The target is the substrate-binding protein of a LysR family transcriptional regulator from Staphylococcus, and the binder is a nanobody. Residues are numbered sequentially along each chain.

Target sequence: DIHSVPLYKESYVLITPKNTFSNSKKVSIKSLPLILPTKGSQVRKHLDDYFNRLNIHPNIIIEADRFEASTNFVHGGLGYAVIPRVYYQSFNARDLDAIEIKPTLSRTIYINYLKKRKHPERVLSFIDLCLFYWNIKE
Starting nanobody, the first template: DVQLQESGGGLVQAGGSLRLSCAASGSISSFNAVGWWRQAPGKEREFVARITRSGIISLADSVKGRFTISIDSAENTLALQMNRLKPEDTAVYYCFAERRTVYWGQGTQVTVSS

The two are predicted to dock like this:
């Protein structure tokens, strides 16, 4: 008895030095020297499922416990990082490129609430504000 | 500004060998990493091989055991030794060099005939 409303879609991107890929909109990460998050994180679990579905054995050069460290490793020439786009956008990495991986790996972020008629007015107003902020149609 | 020039491409029969070279206008040791990508007609560029300044080598699965990447510091060149070539290796091979940005060569054609 849960009402789920999608808010936005988050994609995974490959982080590289500038000019690694010219006009490509999406890139395969097969065989690339990858910097991945350490095991245990939700991001790494999502990536591992992706690799399994595609029957890819990733070439993992290093595992990073923070996304900032991943971008530093790219700057240092250790390899190329795979992270959610939101973390690229939240860190100032103007001298790096972010390119969506192929096939697309994404997840939808939802807001969930009970289908009760007793929801307080403030909760319903918060839900409406979230839908308005993310430009989501009912 | 960095300029890269590939050489050593050509036509070779399947099972044969070629050695590609890449000359840089600046010191190759100044880059974080150097290597090779390739592009077959109608396909996207495909990673082939990469060597870091510290000597870490990465090879695409499709070329492991057949291709060798190396740097000749005395000649300031990057090399790709390609053995046991297959028709699937037919492509334009591009040298690259990484700093904060990536510099690319113009490419050299490798054609492997059956």
């Amino acid at each position: 008895d849960i009402h789920s409303v999608p808010l936005y879609k988050e994609s995974y991107v490959l982080i590289t030095p500038k000019n690694t890929f010219s006009n490509s909109k999406k890139v395969s990460i097969k065989s690339l020297p990858l910097i991945l998050p350490t095991k245990g994180s939700q991001v790494r679990k999502h990536l591992d499922d992706y690799f399994n579905r595609l029957n890819i054995h990733p070439n993992i050069i290093i595992e990073a416990d923070r996304f900032e460290a991943s971008t530093n490793f790219v700057h240092g020439g250790l390899g190329y990082a795979v992270i959610p786009r939101v973390y690229y956008q939240s860190f100032n990495a103007r001298d790096l490129d972010a390119i969506e991986i192929k096939p697309t790996l994404s997840r939808t972020i939802y807001i969930n609430y009970l289908k009760k008629r007793k929801h307080p007015e403030r909760v319903l107003s918060f839900i409406d504000l979230c839908l308005f902020y993310w430009n989501i149609k009912e | 500004d960095v300029q890269l020039q590939e050489s050593g491409g050509g036509l070779v029969q399947a099972g044969g060998s070629l050695r590609l070279s890449c000359a840089a206008s600046g010191s190759i040791s100044s880059f974080n990493a150097v290597g090779w990508w390739r592009q077959a007609p109608g396909k996207e560029r495909e990673f082939v091989a990469r060597i870091t300044r510290s000597g870490i080598i990465s090879l695409a699965d499709s070329v492991k055991g057949r291709f060798t990447i190396s740097i000749d510091s005395a000649e300031n060149t990057l090399a790709l030794q390609m053995n046991r070539l297959k028709p699937e290796d037919t492509a334009v091979y591009y040298c690259f060099a990484e700093r904060r940005t990536v510099y690319w060569g113009q490419g050299t054609q490798v054609t492997v005939s059956s």

Every structure and binding effect described here is a computed estimate, not a measurement, and would need testing at the bench.

The first mutant carried N32Y, a substitution in CDR1 of the nanobody. It came out far behind the template in the prediction. In the template, the side chain of Asn32 hydrogen-bonded to the backbone of the target's His75 and lay against the target's Gly76 and Gly77. The mutant's interface was not modelled with confidence, so the new contacts of Tyr32 cannot be described. A likely reason is size: tyrosine is much bulkier than asparagine and may not have fitted where the smaller side chain did. The starting design remained the template.

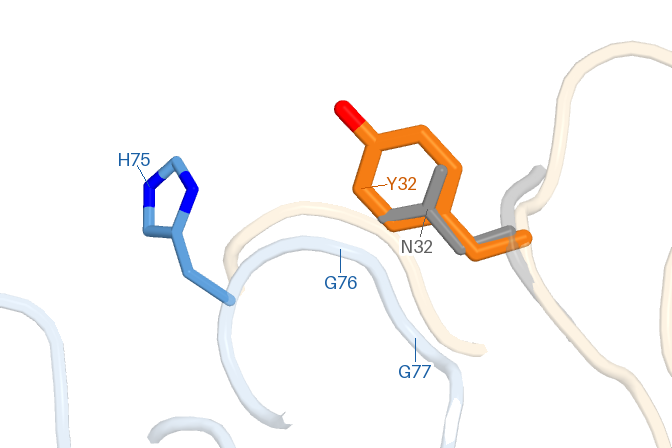
Close-up of N32Y, with the old side chain in gray, the new one in orange and the target's His75, Gly76 and Gly77 in blue. Here and below, any dashes link polar atoms that lie close in one sampled model; the discussion ignores those that don't recur across predictions.

The next mutant combined S58I in CDR2 with F96N in CDR3. The pair was predicted to improve binding, by a plain margin, and became the new template. Ser58 had rested on the target's Pro33, whereas Ile58 reached the target's Ile61 and Leu78. Phe96 had sat at the margin of the target's Tyr80, and Asn96 kept no lasting contact with the target. Around them, the binder's Ala33 gained contact with Gly77, and its Trp37 with Thr20 and Tyr80, while Asn32 lost Gly77 and Phe47 lost Ser31 and Leu32. Swapping a small polar side chain for a greasy one beside Ile61 and Leu78 probably helped, but the two substitutions were never tested apart, so the gain belongs to the pair.

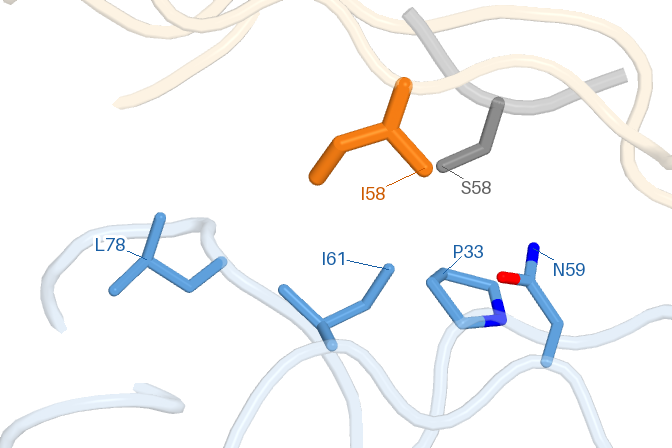
Close-up of S58I, with the target's Pro33, Asn59, Ile61 and Leu78.

R50I and I58V, both in CDR2, were then introduced together. This mutant came out far behind in the prediction, and the template stayed as it was. Arg50 had used its side chain to hydrogen-bond to the backbone of the target's Gly77 and to Tyr80, and it also lay against Gly77. Ile58 had been touching Ile61 and Leu78. Neither new side chain could be placed with confidence. Isoleucine has no polar group in its side chain, so R50I presumably gave up both hydrogen bonds. I58V was a milder change, from one greasy residue to a slightly smaller one, but its share of the loss is unknown.

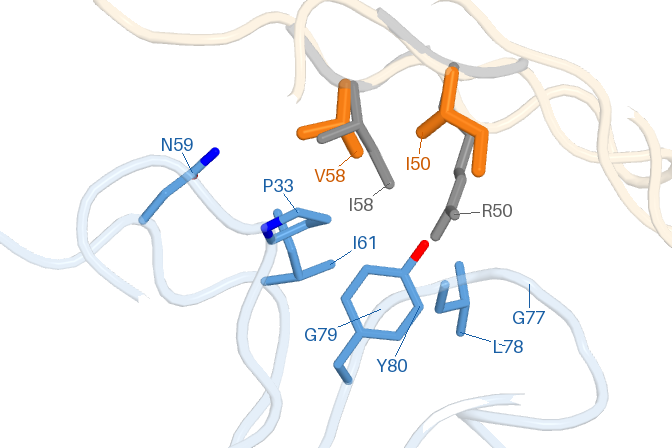
Close-up of R50I and I58V, laid onto the earlier design's pose, with the target's Pro33, Asn59, Ile61, Gly77, Leu78, Gly79 and Tyr80.

Another CDR2 pair followed, T52Y with I58L. It was predicted to impair binding severely, and the template was kept. Taken alone, Tyr52 looked promising: it still touched the target's Leu78, as Thr52 had, and its side chain added a hydrogen bond to that residue's backbone. Leu58, however, touched Pro33 instead of Ile61 and Leu78. Further away, Asn32 lost its hydrogen bond to the backbone of His75, and both Ala33 and Arg50 lost their packing against Gly77. One inference is that the larger tyrosine disturbed its surroundings, so that the new bond cost more than it brought. The data do not show how much of the damage came from I58L.

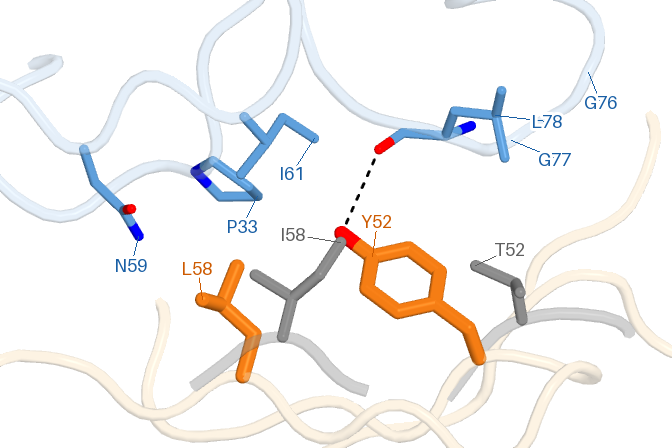
Close-up of I58L and T52Y, with the target's Pro33, Asn59, Ile61, Gly76, Gly77 and Leu78.

R100K, in CDR3, came next on its own. It made essentially no difference in the prediction, and the template was retained. Arg100 had only grazed the target's Pro17, Lys18 and Asp95, and Lys100 grazed Lys18 and Asp95 in much the same way. The substitution kept the positive charge at a position with little contact to lose, which fits the flat result.

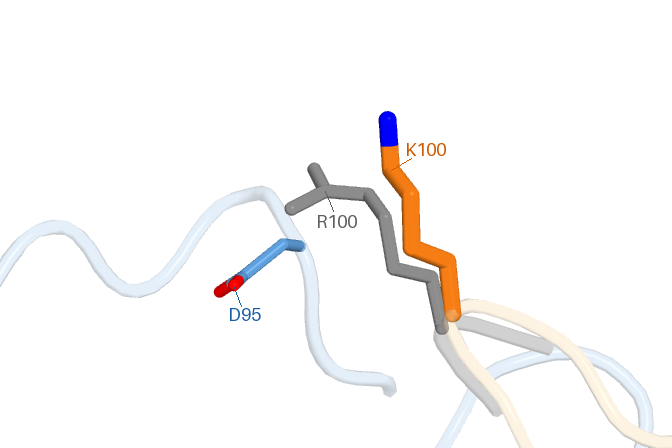
Close-up of R100K, with the target's Asp95.

The following mutant joined I58H in CDR2 to E98F in CDR3. It fell far behind the template in the prediction and was not carried forward. Ile58 had been in contact with Ile61 and Leu78, and the side chain of Glu98 had hydrogen-bonded to the target's Tyr80. No reliable placement was obtained for either replacement. Phenylalanine cannot form a side-chain hydrogen bond like the one Glu98 made, and histidine is more polar than isoleucine, so either change could plausibly have hurt. Their effects cannot be separated.

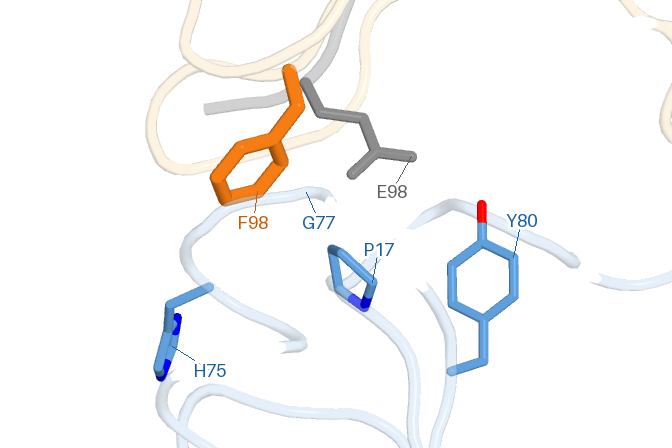
Close-up of E98F, laid onto the earlier design's pose, with the target's Pro17, His75, Gly77 and Tyr80.

N32L returned to the CDR1 position, this time with a greasy side chain. The mutant came out plainly behind in the prediction, though not by the wide margin seen with N32Y, and the template stood. Leu32 rested on Gly76 but could not replace the side-chain hydrogen bond that Asn32 had made to the backbone of His75. Packing also thinned in CDR2, where Arg50 lost Gly77 and both Ile56 and Ile58 lost Leu78. The missing hydrogen bond is the simplest explanation.

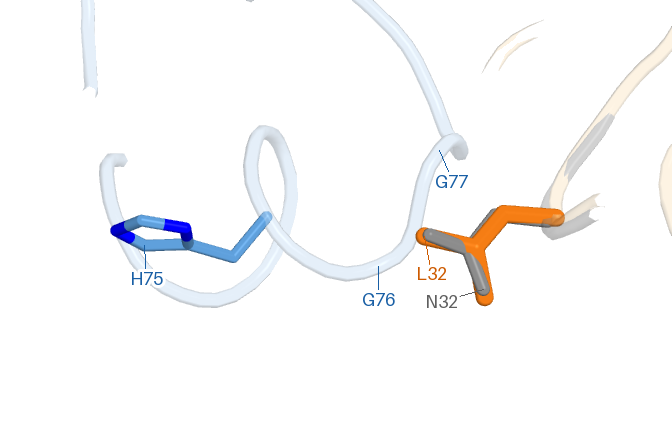
Close-up of N32L, with the target's His75, Gly76 and Gly77.

Two aromatic side chains were then brought in together, R50F in CDR2 and E98W in CDR3. The double mutant was predicted to impair binding severely, leaving the template unchanged. It was not short of contacts. Phe50 touched Pro33, Leu78 and Gly79, while Trp98 touched Pro17, His75 and Asp95 and hydrogen-bonded through its side chain to the backbone of His75. What disappeared were the hydrogen bonds of Arg50 to Gly77 and Tyr80, and that of Glu98 to Tyr80. Losing these polar links probably outweighed the new packing, although the pair does not reveal which substitution mattered more.

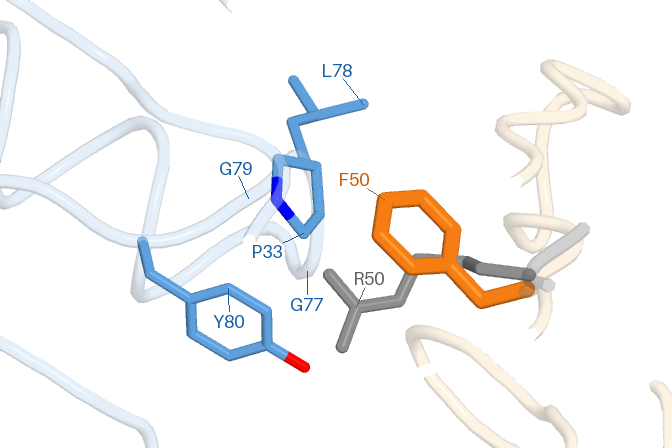
Close-up of R50F, with the target's Pro33, Gly77, Leu78, Gly79 and Tyr80.

I56F, in CDR2, was tried alone. Its predicted binding was about level with the template's, so the template was kept. Ile56 had lain against the target's Leu78, and Phe56 did the same. Both side chains are greasy, which probably explains why one could stand in for the other.

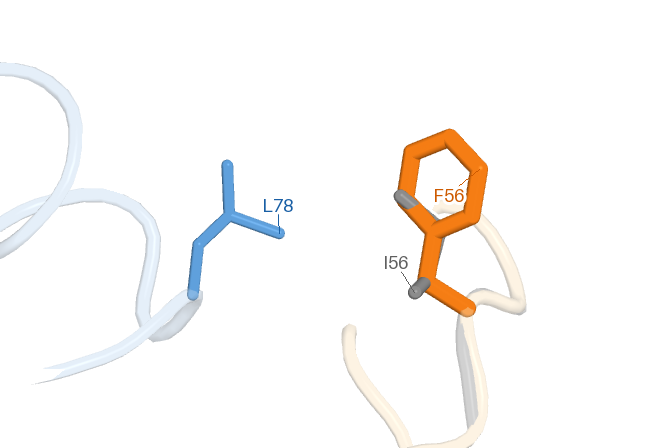
Close-up of I56F, with the target's Leu78.

R50K was the next single substitution in CDR2. This mutant came out plainly ahead in the prediction and became the new template. Lys50 kept both side-chain hydrogen bonds of Arg50, to the backbone of Gly77 and to Tyr80, but no longer packed against Gly77. Elsewhere, Ile58 gained contact with Pro33, and the binder's Glu44 lost a side-chain hydrogen bond to the backbone of Ser28. Keeping the charge and the hydrogen bonds suggests why lysine was tolerated, but the contacts do not clearly explain why it did better than arginine.

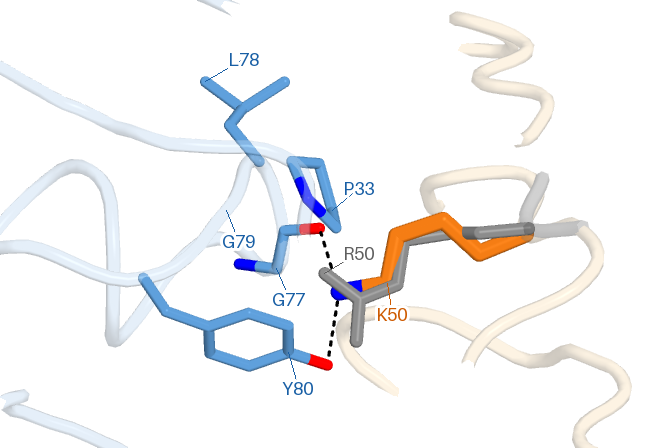
Close-up of R50K, with the target's Pro33, Gly77, Leu78, Gly79 and Tyr80.

A33R in CDR1 was paired with T101A in CDR3. The mutant fell far behind in the prediction, and the template remained in place. Ala33 had lain against Gly77, and the side chain of Thr101 had hydrogen-bonded to the backbone of the target's Lys18. Neither replacement was placed with confidence. Arginine is far larger than alanine and may have been too big for that spot, while alanine cannot make threonine's side-chain hydrogen bond. The two effects remain entangled.

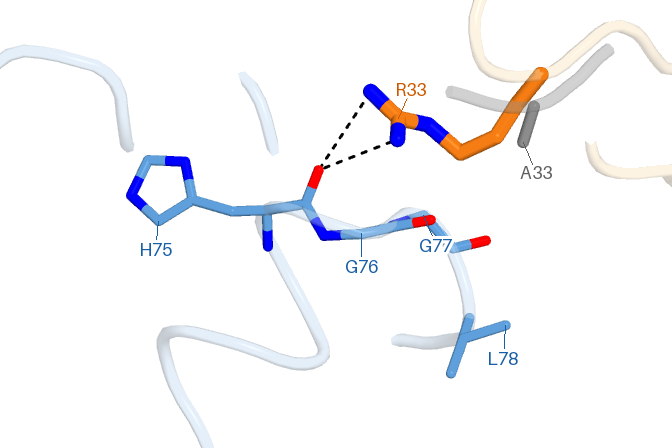
Close-up of A33R, with the target's His75, Gly76, Gly77 and Leu78.

L59K in CDR2 and R100G in CDR3 were tested together. The prediction put this mutant roughly level with the template, which was retained. Residue 59 only skimmed the target's Asn59, whether it was leucine or lysine. Gly100 stayed near Lys18 and Asp95 without firm contact, much as Arg100 had, and Ala33 lost its packing on Gly77. Both positions lay at the fringe of the interface, which probably explains why even large changes in side chain mattered so little.

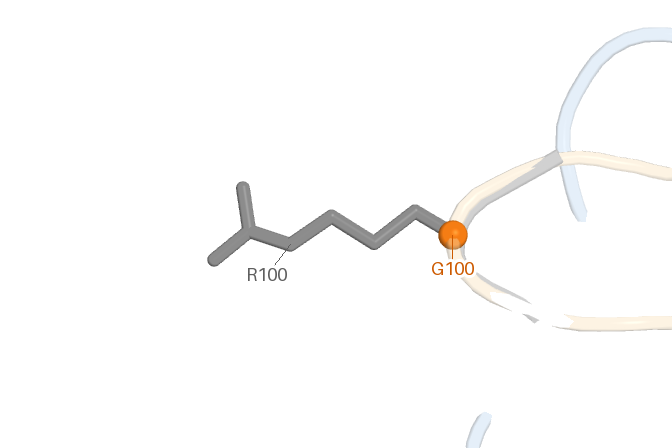
Close-up of R100G, where no target residue lies close enough to be drawn.

V102L was a small change in CDR3. It was nevertheless predicted to impair binding, by a plain margin, and the template stayed. Val102 had packed against the target's Pro17, Asn19 and Thr20, and its backbone had hydrogen-bonded to Lys18 and Asn19. Leu102 kept the backbone bonds and the contacts with Pro17 and Thr20 but lost the packing on Asn19. The slightly larger side chain may have fitted less well.

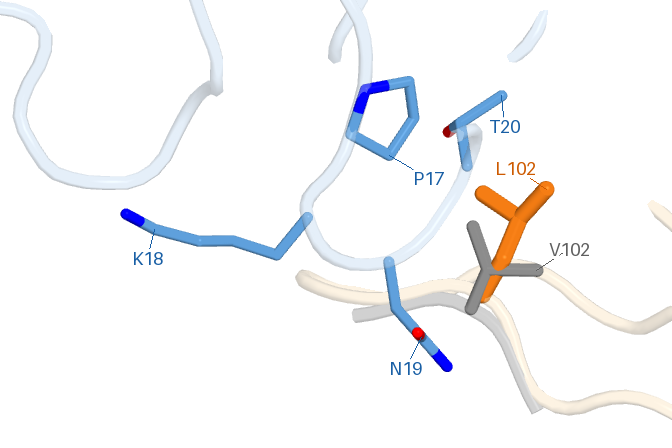
Close-up of V102L, with the target's Pro17, Lys18, Asn19 and Thr20.

T52Y came back, now joined with T101I in CDR3. The result was far behind the template in the prediction, so nothing was carried forward. Tyr52 again touched Leu78 and hydrogen-bonded to its backbone. Ile101 lay against Lys18 but lacked the side-chain hydrogen bond of Thr101. Asn32 lost its bond to His75, Ala33 its contact with Gly77, and Ile56 its contact with Leu78. The losses at Asn32 and Ala33 had also accompanied the earlier T52Y mutant, which hints that bulk at position 52 disturbs CDR1, but T101I may have contributed here.

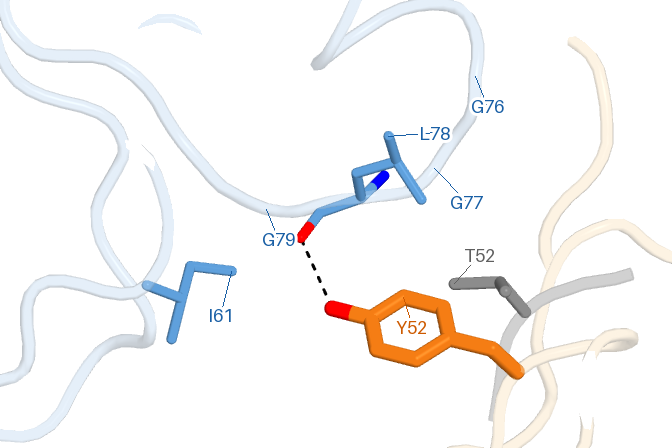
Close-up of T52Y, with the target's Ile61, Gly76, Gly77, Leu78 and Gly79.

K50T and I58L were combined in CDR2. This mutant, too, came out far behind in the prediction, and the template was kept. Leu58 held the same three neighbors as Ile58, namely Pro33, Ile61 and Leu78. Thr50 merely brushed Gly77 and made neither of the hydrogen bonds of Lys50, while Ala33 lost Gly77 and Glu98 lost its bond to Tyr80. Threonine's shorter, uncharged side chain probably could not do lysine's work, although I58L cannot be cleared of blame.

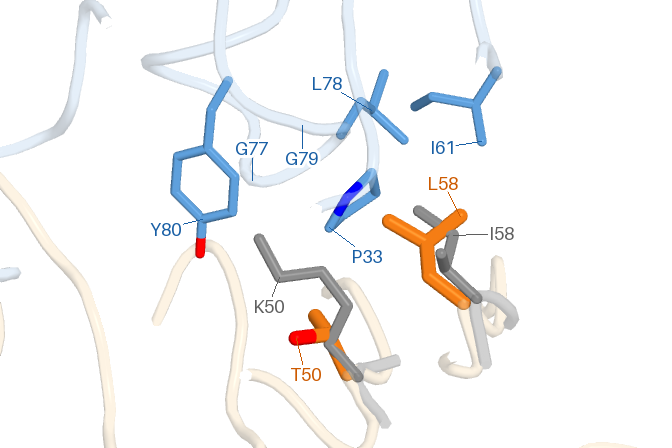
Close-up of I58L and K50T, with the target's Pro33, Ile61, Gly77, Leu78, Gly79 and Tyr80.

The best design overall was therefore the starting nanobody with S58I + F96N + R50K, which was predicted to bind better than the start.

Final nanobody: DVQLQESGGGLVQAGGSLRLSCAASGSISSFNAVGWWRQAPGKEREFVAKITRSGIIILADSVKGRFTISIDSAENTLALQMNRLKPEDTAVYYCNAERRTVYWGQGTQVTVSS

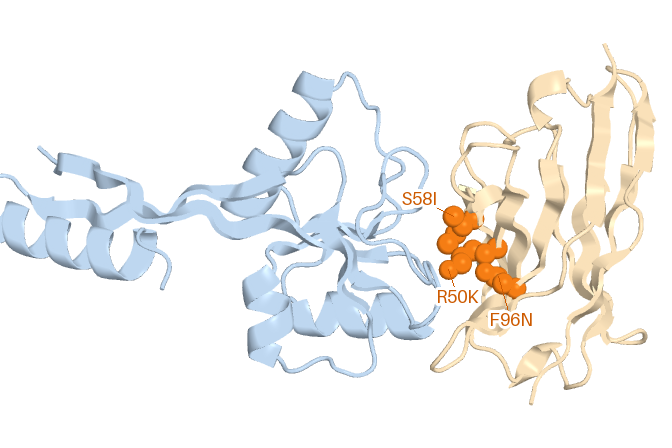
The whole final complex, with the target in pale blue, the binder in pale orange and the side chains that differ from the start as orange spheres.

Taken together, the predictions favor a binder that meets this target with well-placed polar groups and modest greasy side chains. At position 32, asparagine was preferred to both tyrosine and leucine, apparently for its hydrogen bond to His75. Position 50 favored a long, positively charged side chain that can hydrogen-bond to Gly77 and Tyr80, with lysine ahead of arginine; isoleucine, phenylalanine and threonine appeared only in pairs that fared badly.

Position 58 seems to suit isoleucine, facing Pro33, Ile61 and Leu78, although its gain arrived together with F96N, and valine, leucine and histidine were never tested alone. Position 56 accepted isoleucine or phenylalanine against Leu78. In CDR3, valine was favored over leucine at position 102. Glu98 and Thr101 are best kept for their hydrogen bonds to Tyr80 and Lys18, a more tentative lesson because their replacements were all tested in pairs. The same doubt applies to keeping positions 33 and 52 small. Position 100 tolerated change, so it offers little leverage. Above all, the predictions advise against trading a hydrogen bond for extra bulk, even when the larger side chain finds new contacts.